# A nanobody against an archaeal DUF2283 protein, edit by edit

The target is a DUF2283 domain-containing protein from Archaea, possibly one domain of it.

Target sequence: MEATVENVDKLDVAYDKQRDVLYISFGEPREADESKLTENDIVVRYRHGKVVGLTIISFSKRLPPEH

Starting nanobody, numbered sequentially like the target: QVQLAETGGGLVQPGGARTLSCAASESKFPVYMMGWYRQAPGKPRELVAEITRAGRIDYGDSLKGRFTISRDNAANTVNLQMNNLAPEDTALYYCNARAIRGDDMLDYWGQGTQVTVSS

Here is the predicted structure of the unmutated complex.
């Protein structure tokens, strides 16, 4: 991830349990004008060249198992 | 907006094998998941297998390890190898692709390809 990120101290997080997707917005949710899917199943959302959010696919499968 | 073309269906004898293939047209939005669902008459549609761009795979519970999914990201295709087929595998098999548009998820479905297992 090589883009400028702002508002890292103001995260808006939403989890879609049915699809196992975690949405992270940096600051207030804003509409993206560009999106890229990484090789690690993370979607990076951009607006005017700046990262405004991440979409994490298969979120629960990235967590360590519970005891 | 995404067209899905399934091939590989047909009639097969019990114990036989088949490979289903699905090609997706180019998409404006990232397609993060591709996979296969099936529906037999009188039964709900069920997951057969799905695979992410990174290769994370889920299989449906009823397959007993007989099916293998693979994905070619460069060709935008997904394949389902089905082995040791039985009459209970008879169904209409649908290719599925899921894309993300901003905060929305978009599901695309093929028209389905029939697999029939009979003696």
């Amino acid at each position: 991830m090589e883009a400028t990120v702002e508002n890292v101290d103001k995260l808006d997080v939403a989890y879609d349990k049915q699809r196992d997707v975690l949405y992270i917005s940096f600051g207030e949710p804003r509409e993206a004008d560009e999106s890229k899917l990484t090789e690690n199943d993370i979607v990076v959302r951009y607006r005017h060249g700046k990262v405004v959010g991440l979409t994490i696919i298969s979120f629960s499968k990235r967590l360590p198992p519970e005891h | 907006q995404v067209q899905l073309a399934e091939t590989g269906g047909g009639l097969v004898q019990p114990g036989g094998a088949r490979t289903l293939s699905c090609a997706a047209s180019e998409s404006k939005f990232p397609v993060y998941m591709m996979g296969w669902y099936r529906q037999a008459p009188g039964k709900p549609r069920e997951l057969v297998a799905e695979i992410t761009r990174a290769g994370r795979i889920d299989y449906g519970d009823s397959l007993k390890g007989r099916f293998t999914i693979s994905r070619d990201n460069a060709a935008n295709t997904v394949n389902l190898q089905m082995n040791n087929l039985a009459p209970e595998d008879t169904a209409l098999y649908y290719c599925n692709a899921r894309a993300i548009r901003g905060d929305d998820m978009l599901d695309y479905w093929g028209q389905g390809t029939q697999v029939t297992v009979s003696s």

Structures and outcomes alike are computed, not measured: each effect comes from comparing how a structure prediction model scored the interfaces.

## Across the three CDR loops

The first design changed tyrosine 32 to leucine in CDR1 and threonine 52 to lysine in CDR2. Its predicted grip on the target was looser than before, so the starting sequence stayed the current lead. Leucine gave up an aromatic ring and a hydroxyl, and lysine added a positive charge. The model could not place either version reliably on the target, so no contacts explain the loss.

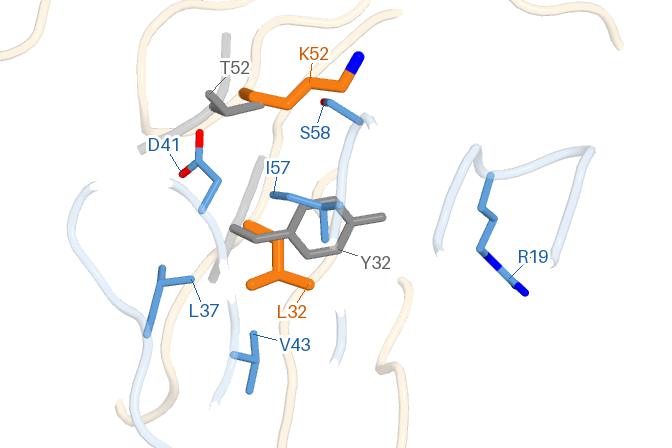
Close-up of tyrosine 32 to leucine and threonine 52 to lysine, old side chains gray, new ones orange and target residues blue, including Leu37, Asp41 and Ile57. In every panel, a dashed line is a polar contact in that particular model; a bond that most other predictions lack is treated as absent in the text.

The next design combined threonine 52 to serine in CDR2 with glycine 102 to methionine in CDR3. Set against the current lead, it was predicted to match it, and the lead was kept. Serine keeps threonine's hydroxyl and drops a methyl, while methionine adds a flexible nonpolar chain to a residue that had none. With no dependable placement, the contacts could not say why the pair was neutral.

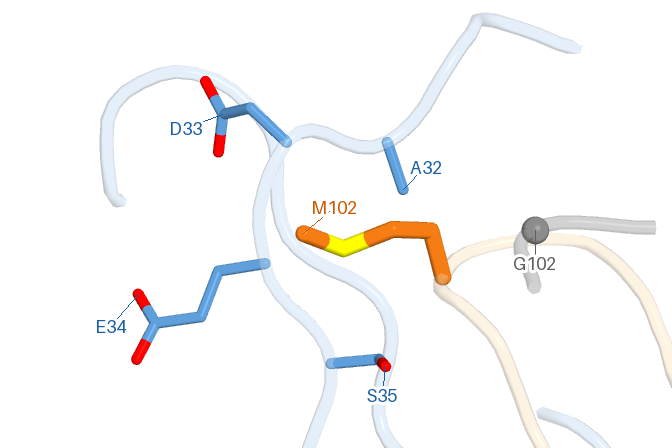
Close-up of glycine 102 to methionine, with target residues Ala32, Asp33, Glu34 and Ser35.

Two CDR2 edits followed: threonine 52 to arginine and alanine 54 to asparagine. Predicted binding trailed that of the current lead, which stayed in place. Both edits brought in larger, more polar side chains, one of them charged. The binding position was still uncertain, so the cost could not be assigned to either.

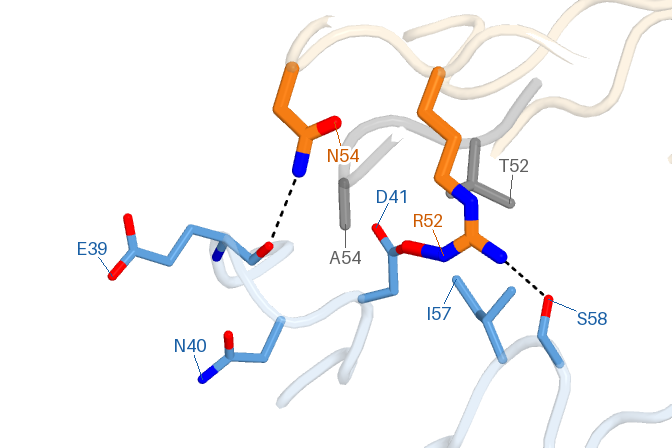
Close-up of threonine 52 to arginine and alanine 54 to asparagine, with target residues Glu39, Asn40, Asp41, Ile57 and Ser58.

Another CDR2 pair was alanine 54 to leucine and arginine 56 to asparagine. With both engineered in, the target was expected to find the nanobody a looser partner, and neither edit was kept. Leucine is bulkier than alanine, and asparagine lacks arginine's charge. Without a trustworthy pose, it was unclear which change mattered.

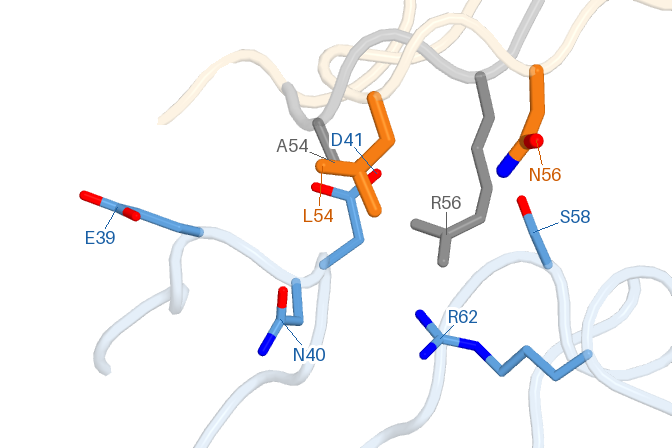
Close-up of alanine 54 to leucine and arginine 56 to asparagine, with target residues Glu39, Asn40, Asp41, Ser58 and Arg62.

The next design changed tyrosine 32 to tryptophan in CDR1 and isoleucine 100 to phenylalanine in CDR3. My guess, from the computed ranking, was that the pair weakened binding, and the lead did not change. Both new side chains were larger and aromatic, so extra ring surface alone evidently did not guarantee a gain. The model offered no reliable contacts to take this further.

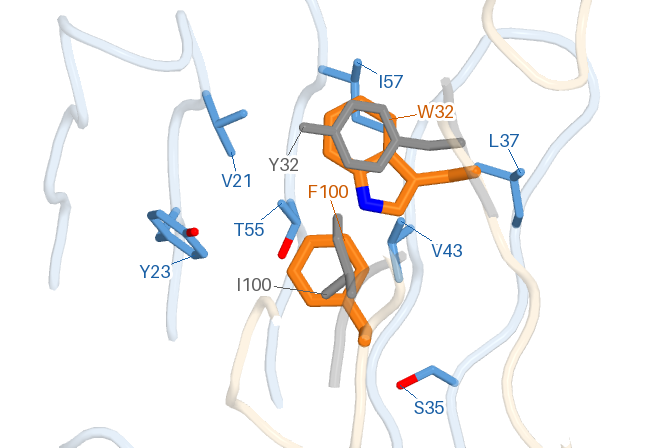
Close-up of tyrosine 32 to tryptophan and isoleucine 100 to phenylalanine, with target residues including Tyr23, Leu37, Val43 and Ile57.

Threonine 52 to asparagine in CDR2 was then paired with methionine 105 to tyrosine in CDR3. This design's modelled grip was looser than before, and it was set aside. Asparagine swapped a hydroxyl for an amide, and tyrosine swapped a flexible chain for a ring with a hydroxyl. The complex was again poorly defined, leaving the result unexplained.

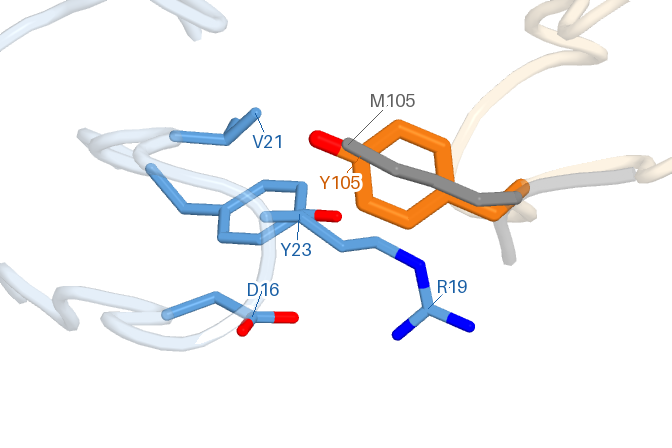
Close-up of methionine 105 to tyrosine, with target residues Asp16, Arg19, Val21 and Tyr23.

The following design changed arginine 56 to glycine in CDR2 and isoleucine 100 to arginine in CDR3. Measured against the current lead, it was predicted to underperform, so the lead stood. One edit removed a positive side chain and the other put one where a nonpolar residue had been. No dependable contacts showed which mattered more.

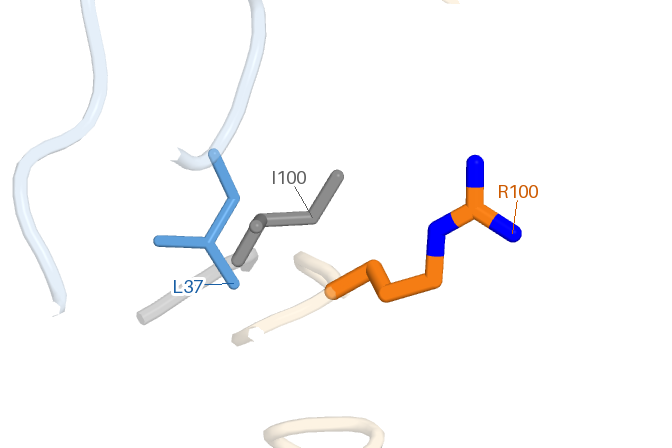
Close-up of isoleucine 100 to arginine, with the old binder laid onto the new pose and target residue Leu37 drawn.

Tyrosine 32 to arginine in CDR1 came with arginine 56 to histidine in CDR2. Predicted binding trailed that of the current lead, and both original residues were retained. Position 32 lost its aromatic ring and gained a charge; position 56 lost its long charged chain. With the pose still unsettled, the contacts were silent on the cause.

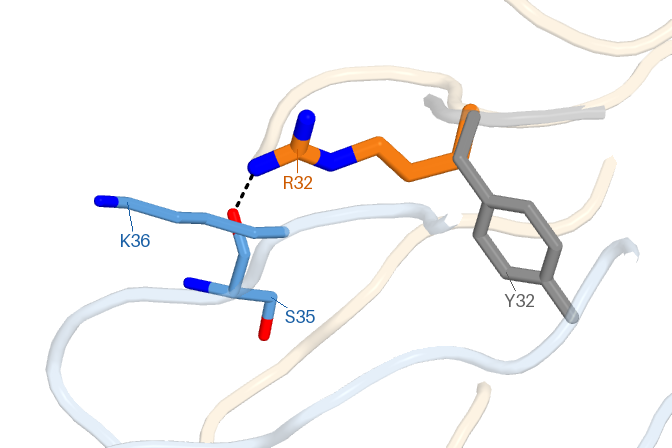
Close-up of tyrosine 32 to arginine, with the old binder laid onto the new pose and target residues Ser35 and Lys36 drawn.

## Positions 30 and 53, then 101 to 103

The next design joined proline 30 to asparagine in CDR1 with arginine 53 to phenylalanine in CDR2. With both in place, the target was expected to find the nanobody a tighter partner, and the design became the current lead. It also gave the first confident pose. The side chain of Asn30 hydrogen-bonded to the backbone of target Ser35 and packed on Leu37. Phe53 packed on Leu37, Thr38 and Glu39, while its backbone hydrogen-bonded to Asp41. A likely reason is that an amide and a nonpolar ring suit this stretch better than the proline and the charged arginine did, though the two contributions cannot be separated.

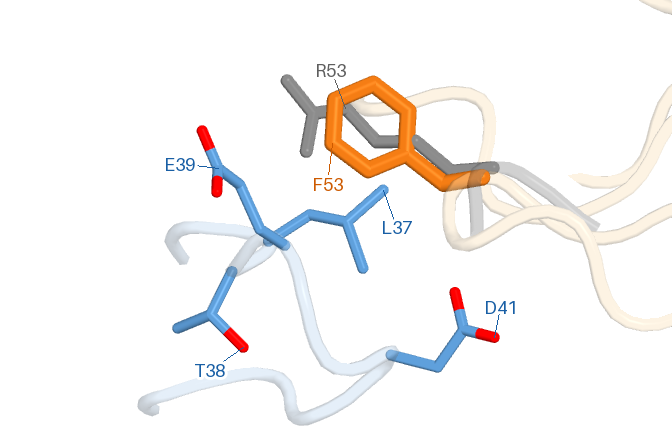
Close-up of arginine 53 to phenylalanine, with target residues Leu37, Thr38, Glu39 and Asp41.

Built on that lead, another design changed arginine 101 to asparagine and glycine 102 to proline, both in CDR3. My guess, again from the computed ranking, was that the pair strengthened binding, and both edits were carried forward. Arg101 had only grazed target Ser35, and Asn101 made no lasting contact. Pro102 kept the backbone hydrogen bond to Ser35 that Gly102 had made and added packing on Ala32, Asp33 and Glu34. Asn30 gained a hydrogen bond to the backbone of Leu37, while Met105 lost its packing on Tyr23. The added surface of proline probably helped, but the edits were not tested apart.

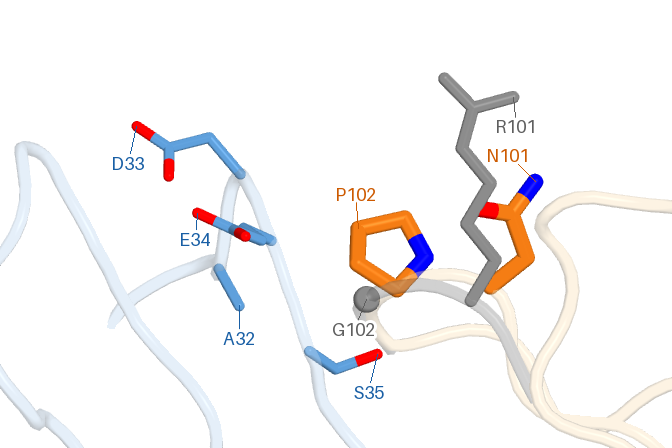
Close-up of arginine 101 to asparagine and glycine 102 to proline, with target residues Ala32, Asp33, Glu34 and Ser35.

Tyrosine 32 to leucine returned, now with aspartate 103 to glutamate in CDR3. The predicted grip was looser than before, and the lead stayed unchanged. Leu32 still packed on target Leu37 and Ile57, and reached Val43 too. Glu103 kept its side-chain hydrogen bond to the backbone of Ala32, but lost the salt bridge Asp103 had made with Arg45 and packed on Glu31. Elsewhere, the bond from Asn30 to the Leu37 backbone disappeared, and binder Arg98 moved close to target Arg19. These two pairings of like charge may have contributed to the loss.

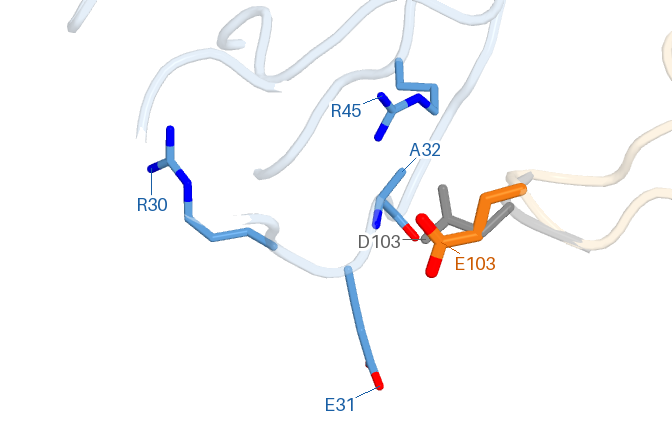
Close-up of aspartate 103 to glutamate, with target residues Arg30, Glu31, Ala32 and Arg45.

## CDR1 and the later part of CDR3

The next design changed lysine 28 to isoleucine in CDR1 and methionine 105 to tryptophan in CDR3. Placed beside the current lead, it was predicted to outperform it, and it took over as lead. Residue 28 had no lasting target contact before or after. Met105 had packed only on target Arg19; Trp105 packed on Arg19, Val21, Tyr23, Thr55 and Ile57, and hydrogen-bonded to Tyr23. The contacts point to the broad tryptophan ring as the likelier source of the gain, although position 28 was never tested alone.

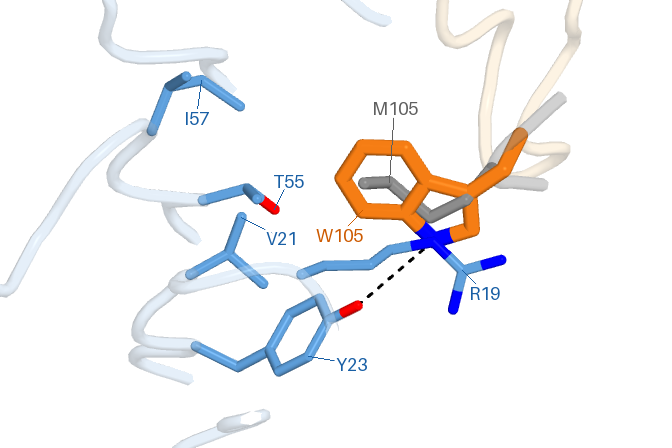
Close-up of methionine 105 to tryptophan, with target residues Arg19, Val21, Tyr23, Thr55 and Ile57.

Valine 31 to isoleucine in CDR1 was tried with aspartate 104 to lysine in CDR3. Predicted binding resembled that of the current lead, which was kept. Residue 31 only skimmed target Leu37 in both versions, and residue 104 had no steady contact in either, which probably explains the small effect. The neighbouring Asp103 did lose its salt bridge with Arg45. Since the outcome held level, that bridge may matter less than it appears to.

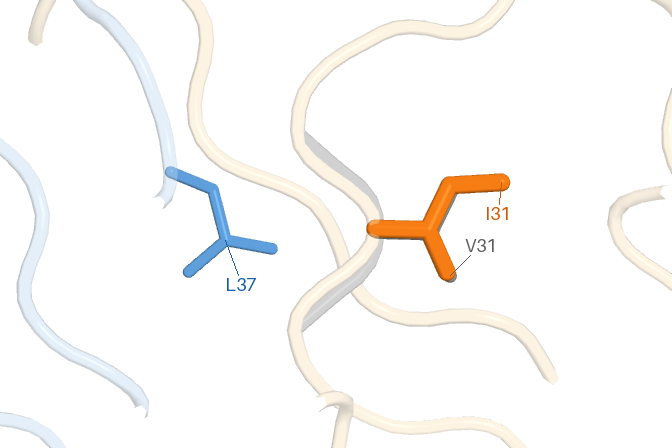
Close-up of valine 31 to isoleucine, with target residue Leu37.

Asparagine 30 to alanine in CDR1 was then combined with tryptophan 105 to histidine in CDR3. With both engineered in, the target was expected to find the nanobody a far looser partner, and the lead stayed put. Asn30 had hydrogen-bonded to the backbones of target Ser35 and Leu37 and to the Ser35 side chain, and had packed on Lys36 and Leu37. Ala30 kept only slight contact with Ser35 and Leu37. His105 kept the hydrogen bond to Tyr23 and packing on Arg19 and Val21, but lost its packing on Tyr23, Thr55 and Ile57. The backbone bond from Pro102 to Ser35 also went. Losing polar contacts at one site and aromatic surface at the other plausibly accounts for the large drop, in unknown shares.

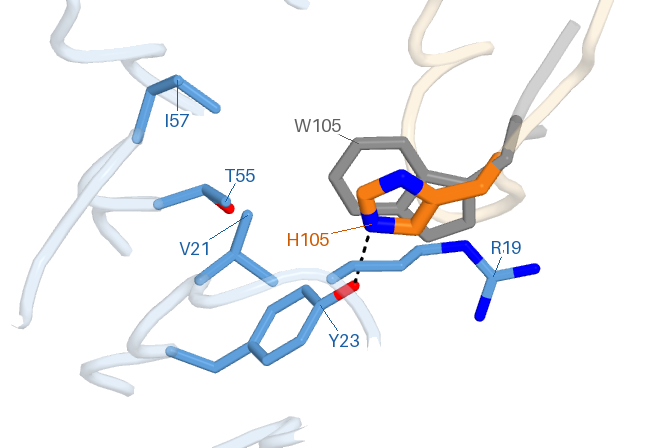
Close-up of tryptophan 105 to histidine, with target residues Arg19, Val21, Tyr23, Thr55 and Ile57.

Phenylalanine 29 to lysine accompanied valine 31 to isoleucine, both in CDR1. My guess, following the prediction, was that the pair left binding unchanged, and the lead was retained. Residue 29 had no steady target contact as either phenylalanine or lysine, and residue 31 still only grazed Leu37. Being on the margin of the interface probably made both positions tolerant.

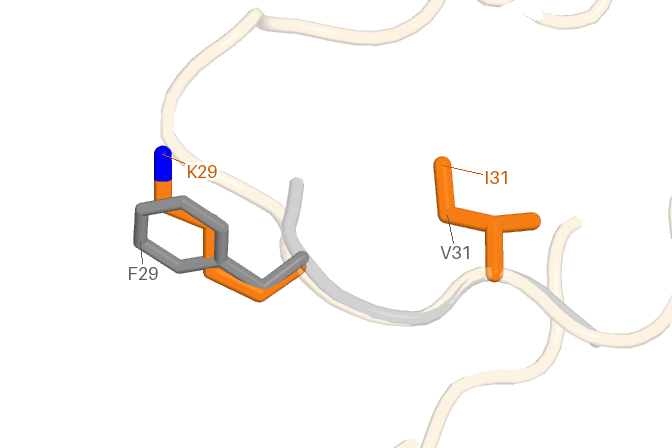
Close-up of phenylalanine 29 to lysine and valine 31 to isoleucine, with no target residue close enough to be drawn.

## Positions 30, 32, 53, 58 and 102

Phenylalanine 53 to valine in CDR2 was paired with proline 102 to glycine in CDR3. The modelled grip was looser than before, so both original residues remained. Val53 kept its backbone hydrogen bond to target Asp41 and packed on Leu37, Glu39 and Asp41, but no longer on Thr38. Gly102 kept the backbone bond to Ser35 and lost all the packing on Ala32, Asp33 and Glu34. Asp103 also lost its salt bridge with Arg45. The smaller side chains probably left less surface buried, though the two losses cannot be weighed separately.

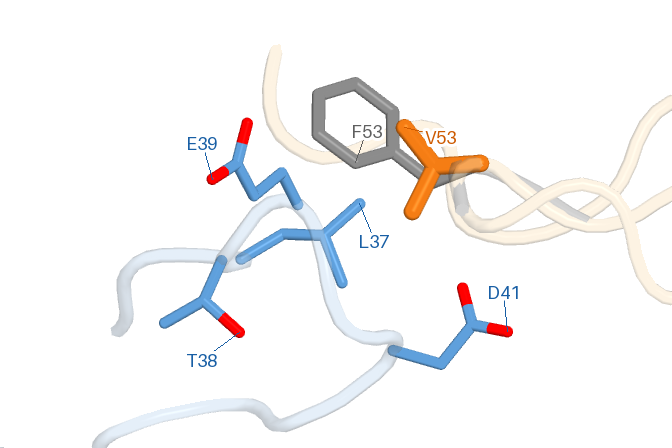
Close-up of phenylalanine 53 to valine, with target residues Leu37, Thr38, Glu39 and Asp41.

The next design changed tyrosine 32 to methionine in CDR1 and aspartate 58 to asparagine in CDR2. Compared with the current lead, it was predicted to underperform by a wide margin, and it was not adopted. Met32 still packed on target Leu37 and Ile57, and residue 58 stayed at the fringe of Lys61. Around them, Asn30 lost its packing on Lys36, Arg56 its packing on Lys61, and Asp103 its salt bridge with Arg45. These changes seem too modest to explain so large a drop.

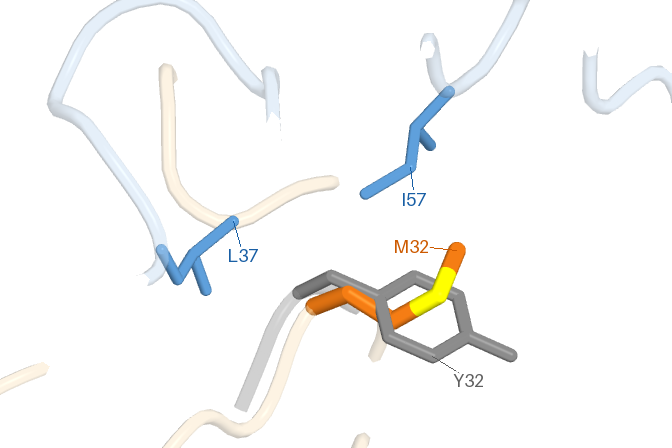
Close-up of tyrosine 32 to methionine, with target residues Leu37 and Ile57.

Asparagine 30 to aspartate in CDR1 was joined by phenylalanine 53 to asparagine in CDR2. Predicted binding trailed far behind that of the current lead, which stood. Asp30 lost every hydrogen bond Asn30 had made and only brushed target Leu37. Asn53 kept the backbone bond to Asp41 and packing on Leu37, but lost Thr38 and Glu39. Pro102 lost its backbone bond to Ser35, and Trp105 its packing on Ile57. A charged group at 30 and a smaller, polar one at 53 probably both fit poorly, but their shares are unknown.

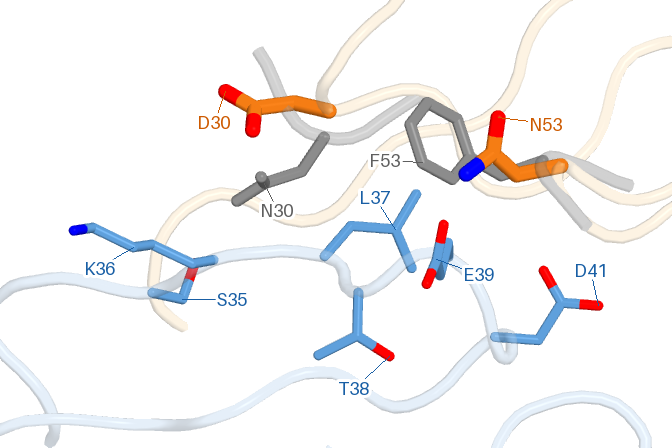
Close-up of asparagine 30 to aspartate and phenylalanine 53 to asparagine, with target residues including Ser35, Leu37, Thr38 and Asp41.

Asparagine 30 to histidine was then tried with tyrosine 32 to arginine, both in CDR1. With this pair, the target was expected to find the nanobody a far looser partner, and neither edit was taken up. The confident pose itself was lost, so no new contacts can be compared. Arginine put a charge where Tyr32 had packed on target Leu37 and Ile57, which may be part of the reason.

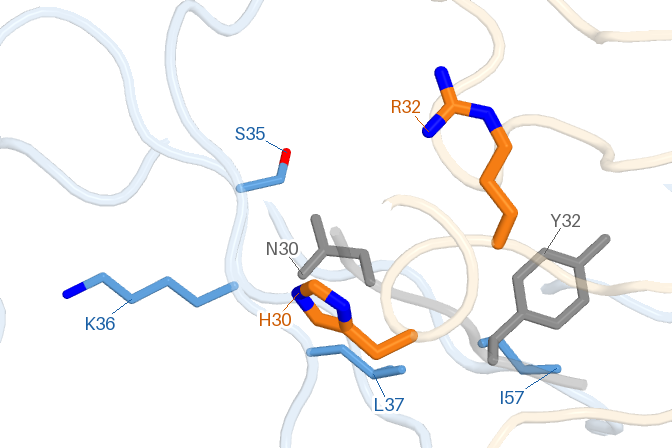
Close-up of asparagine 30 to histidine and tyrosine 32 to arginine, with target residues Ser35, Lys36, Leu37 and Ile57.

The best design overall was therefore the one that brought in Ile28 and Trp105, on top of Asn30, Phe53, Asn101 and Pro102. It was predicted to bind far better than the starting nanobody.

Final sequence: QVQLAETGGGLVQPGGARTLSCAASESIFNVYMMGWYRQAPGKPRELVAEITFAGRIDYGDSLKGRFTISRDNAANTVNLQMNNLAPEDTALYYCNARAINPDDWLDYWGQGTQVTVSS

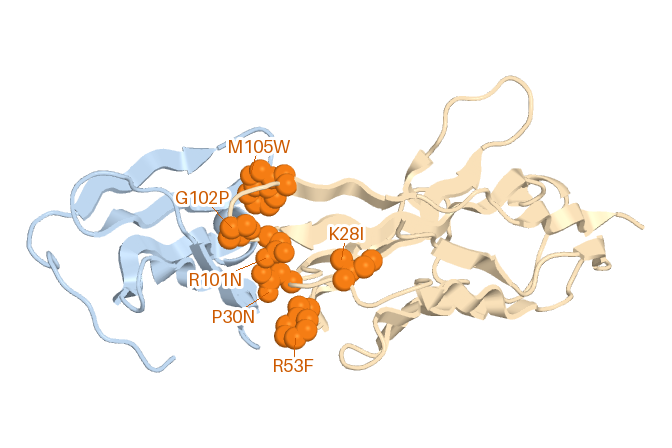
The whole final complex, target pale blue and binder pale orange, with the side chains that differ from the start as orange spheres.

## What this target wants from a binder

The predictions favor a small, neutral, polar side chain at binder position 30, where asparagine bonds to target Ser35 and Leu37. Alanine, aspartate and histidine all came with large predicted losses, though always alongside a second edit. At 53, they favor a broad nonpolar ring against Leu37, Thr38 and Glu39; valine and asparagine were in weaker designs.

At 105, tryptophan is favored for its reach across Arg19, Val21, Tyr23, Thr55 and Ile57. Tyrosine did not help before the pose was settled, and histidine lost much of the packing. At 102, proline adds useful surface beside Ala32, Asp33 and Glu34, while its backbone bonds to Ser35.

Tyr32 is best left alone: leucine, tryptophan, arginine and methionine all appeared in weaker designs, though never by themselves. Thr52, Ala54, Arg56, Ile100 and Asp103 also touch the target in the final model, and no edit to them improved the prediction. Only serine at 52 appeared in a design that held level. Positions 29, 31 and 104 look tolerant and offer little to gain.

What to avoid, on this evidence, is charge at 30 or 32, shrinking the side chains at 53, 102 or 105, and relying on the salt bridge from Asp103 to Arg45, which was lost once at no predicted cost. Because every design carried two edits, single changes at these positions would be the clearest next test.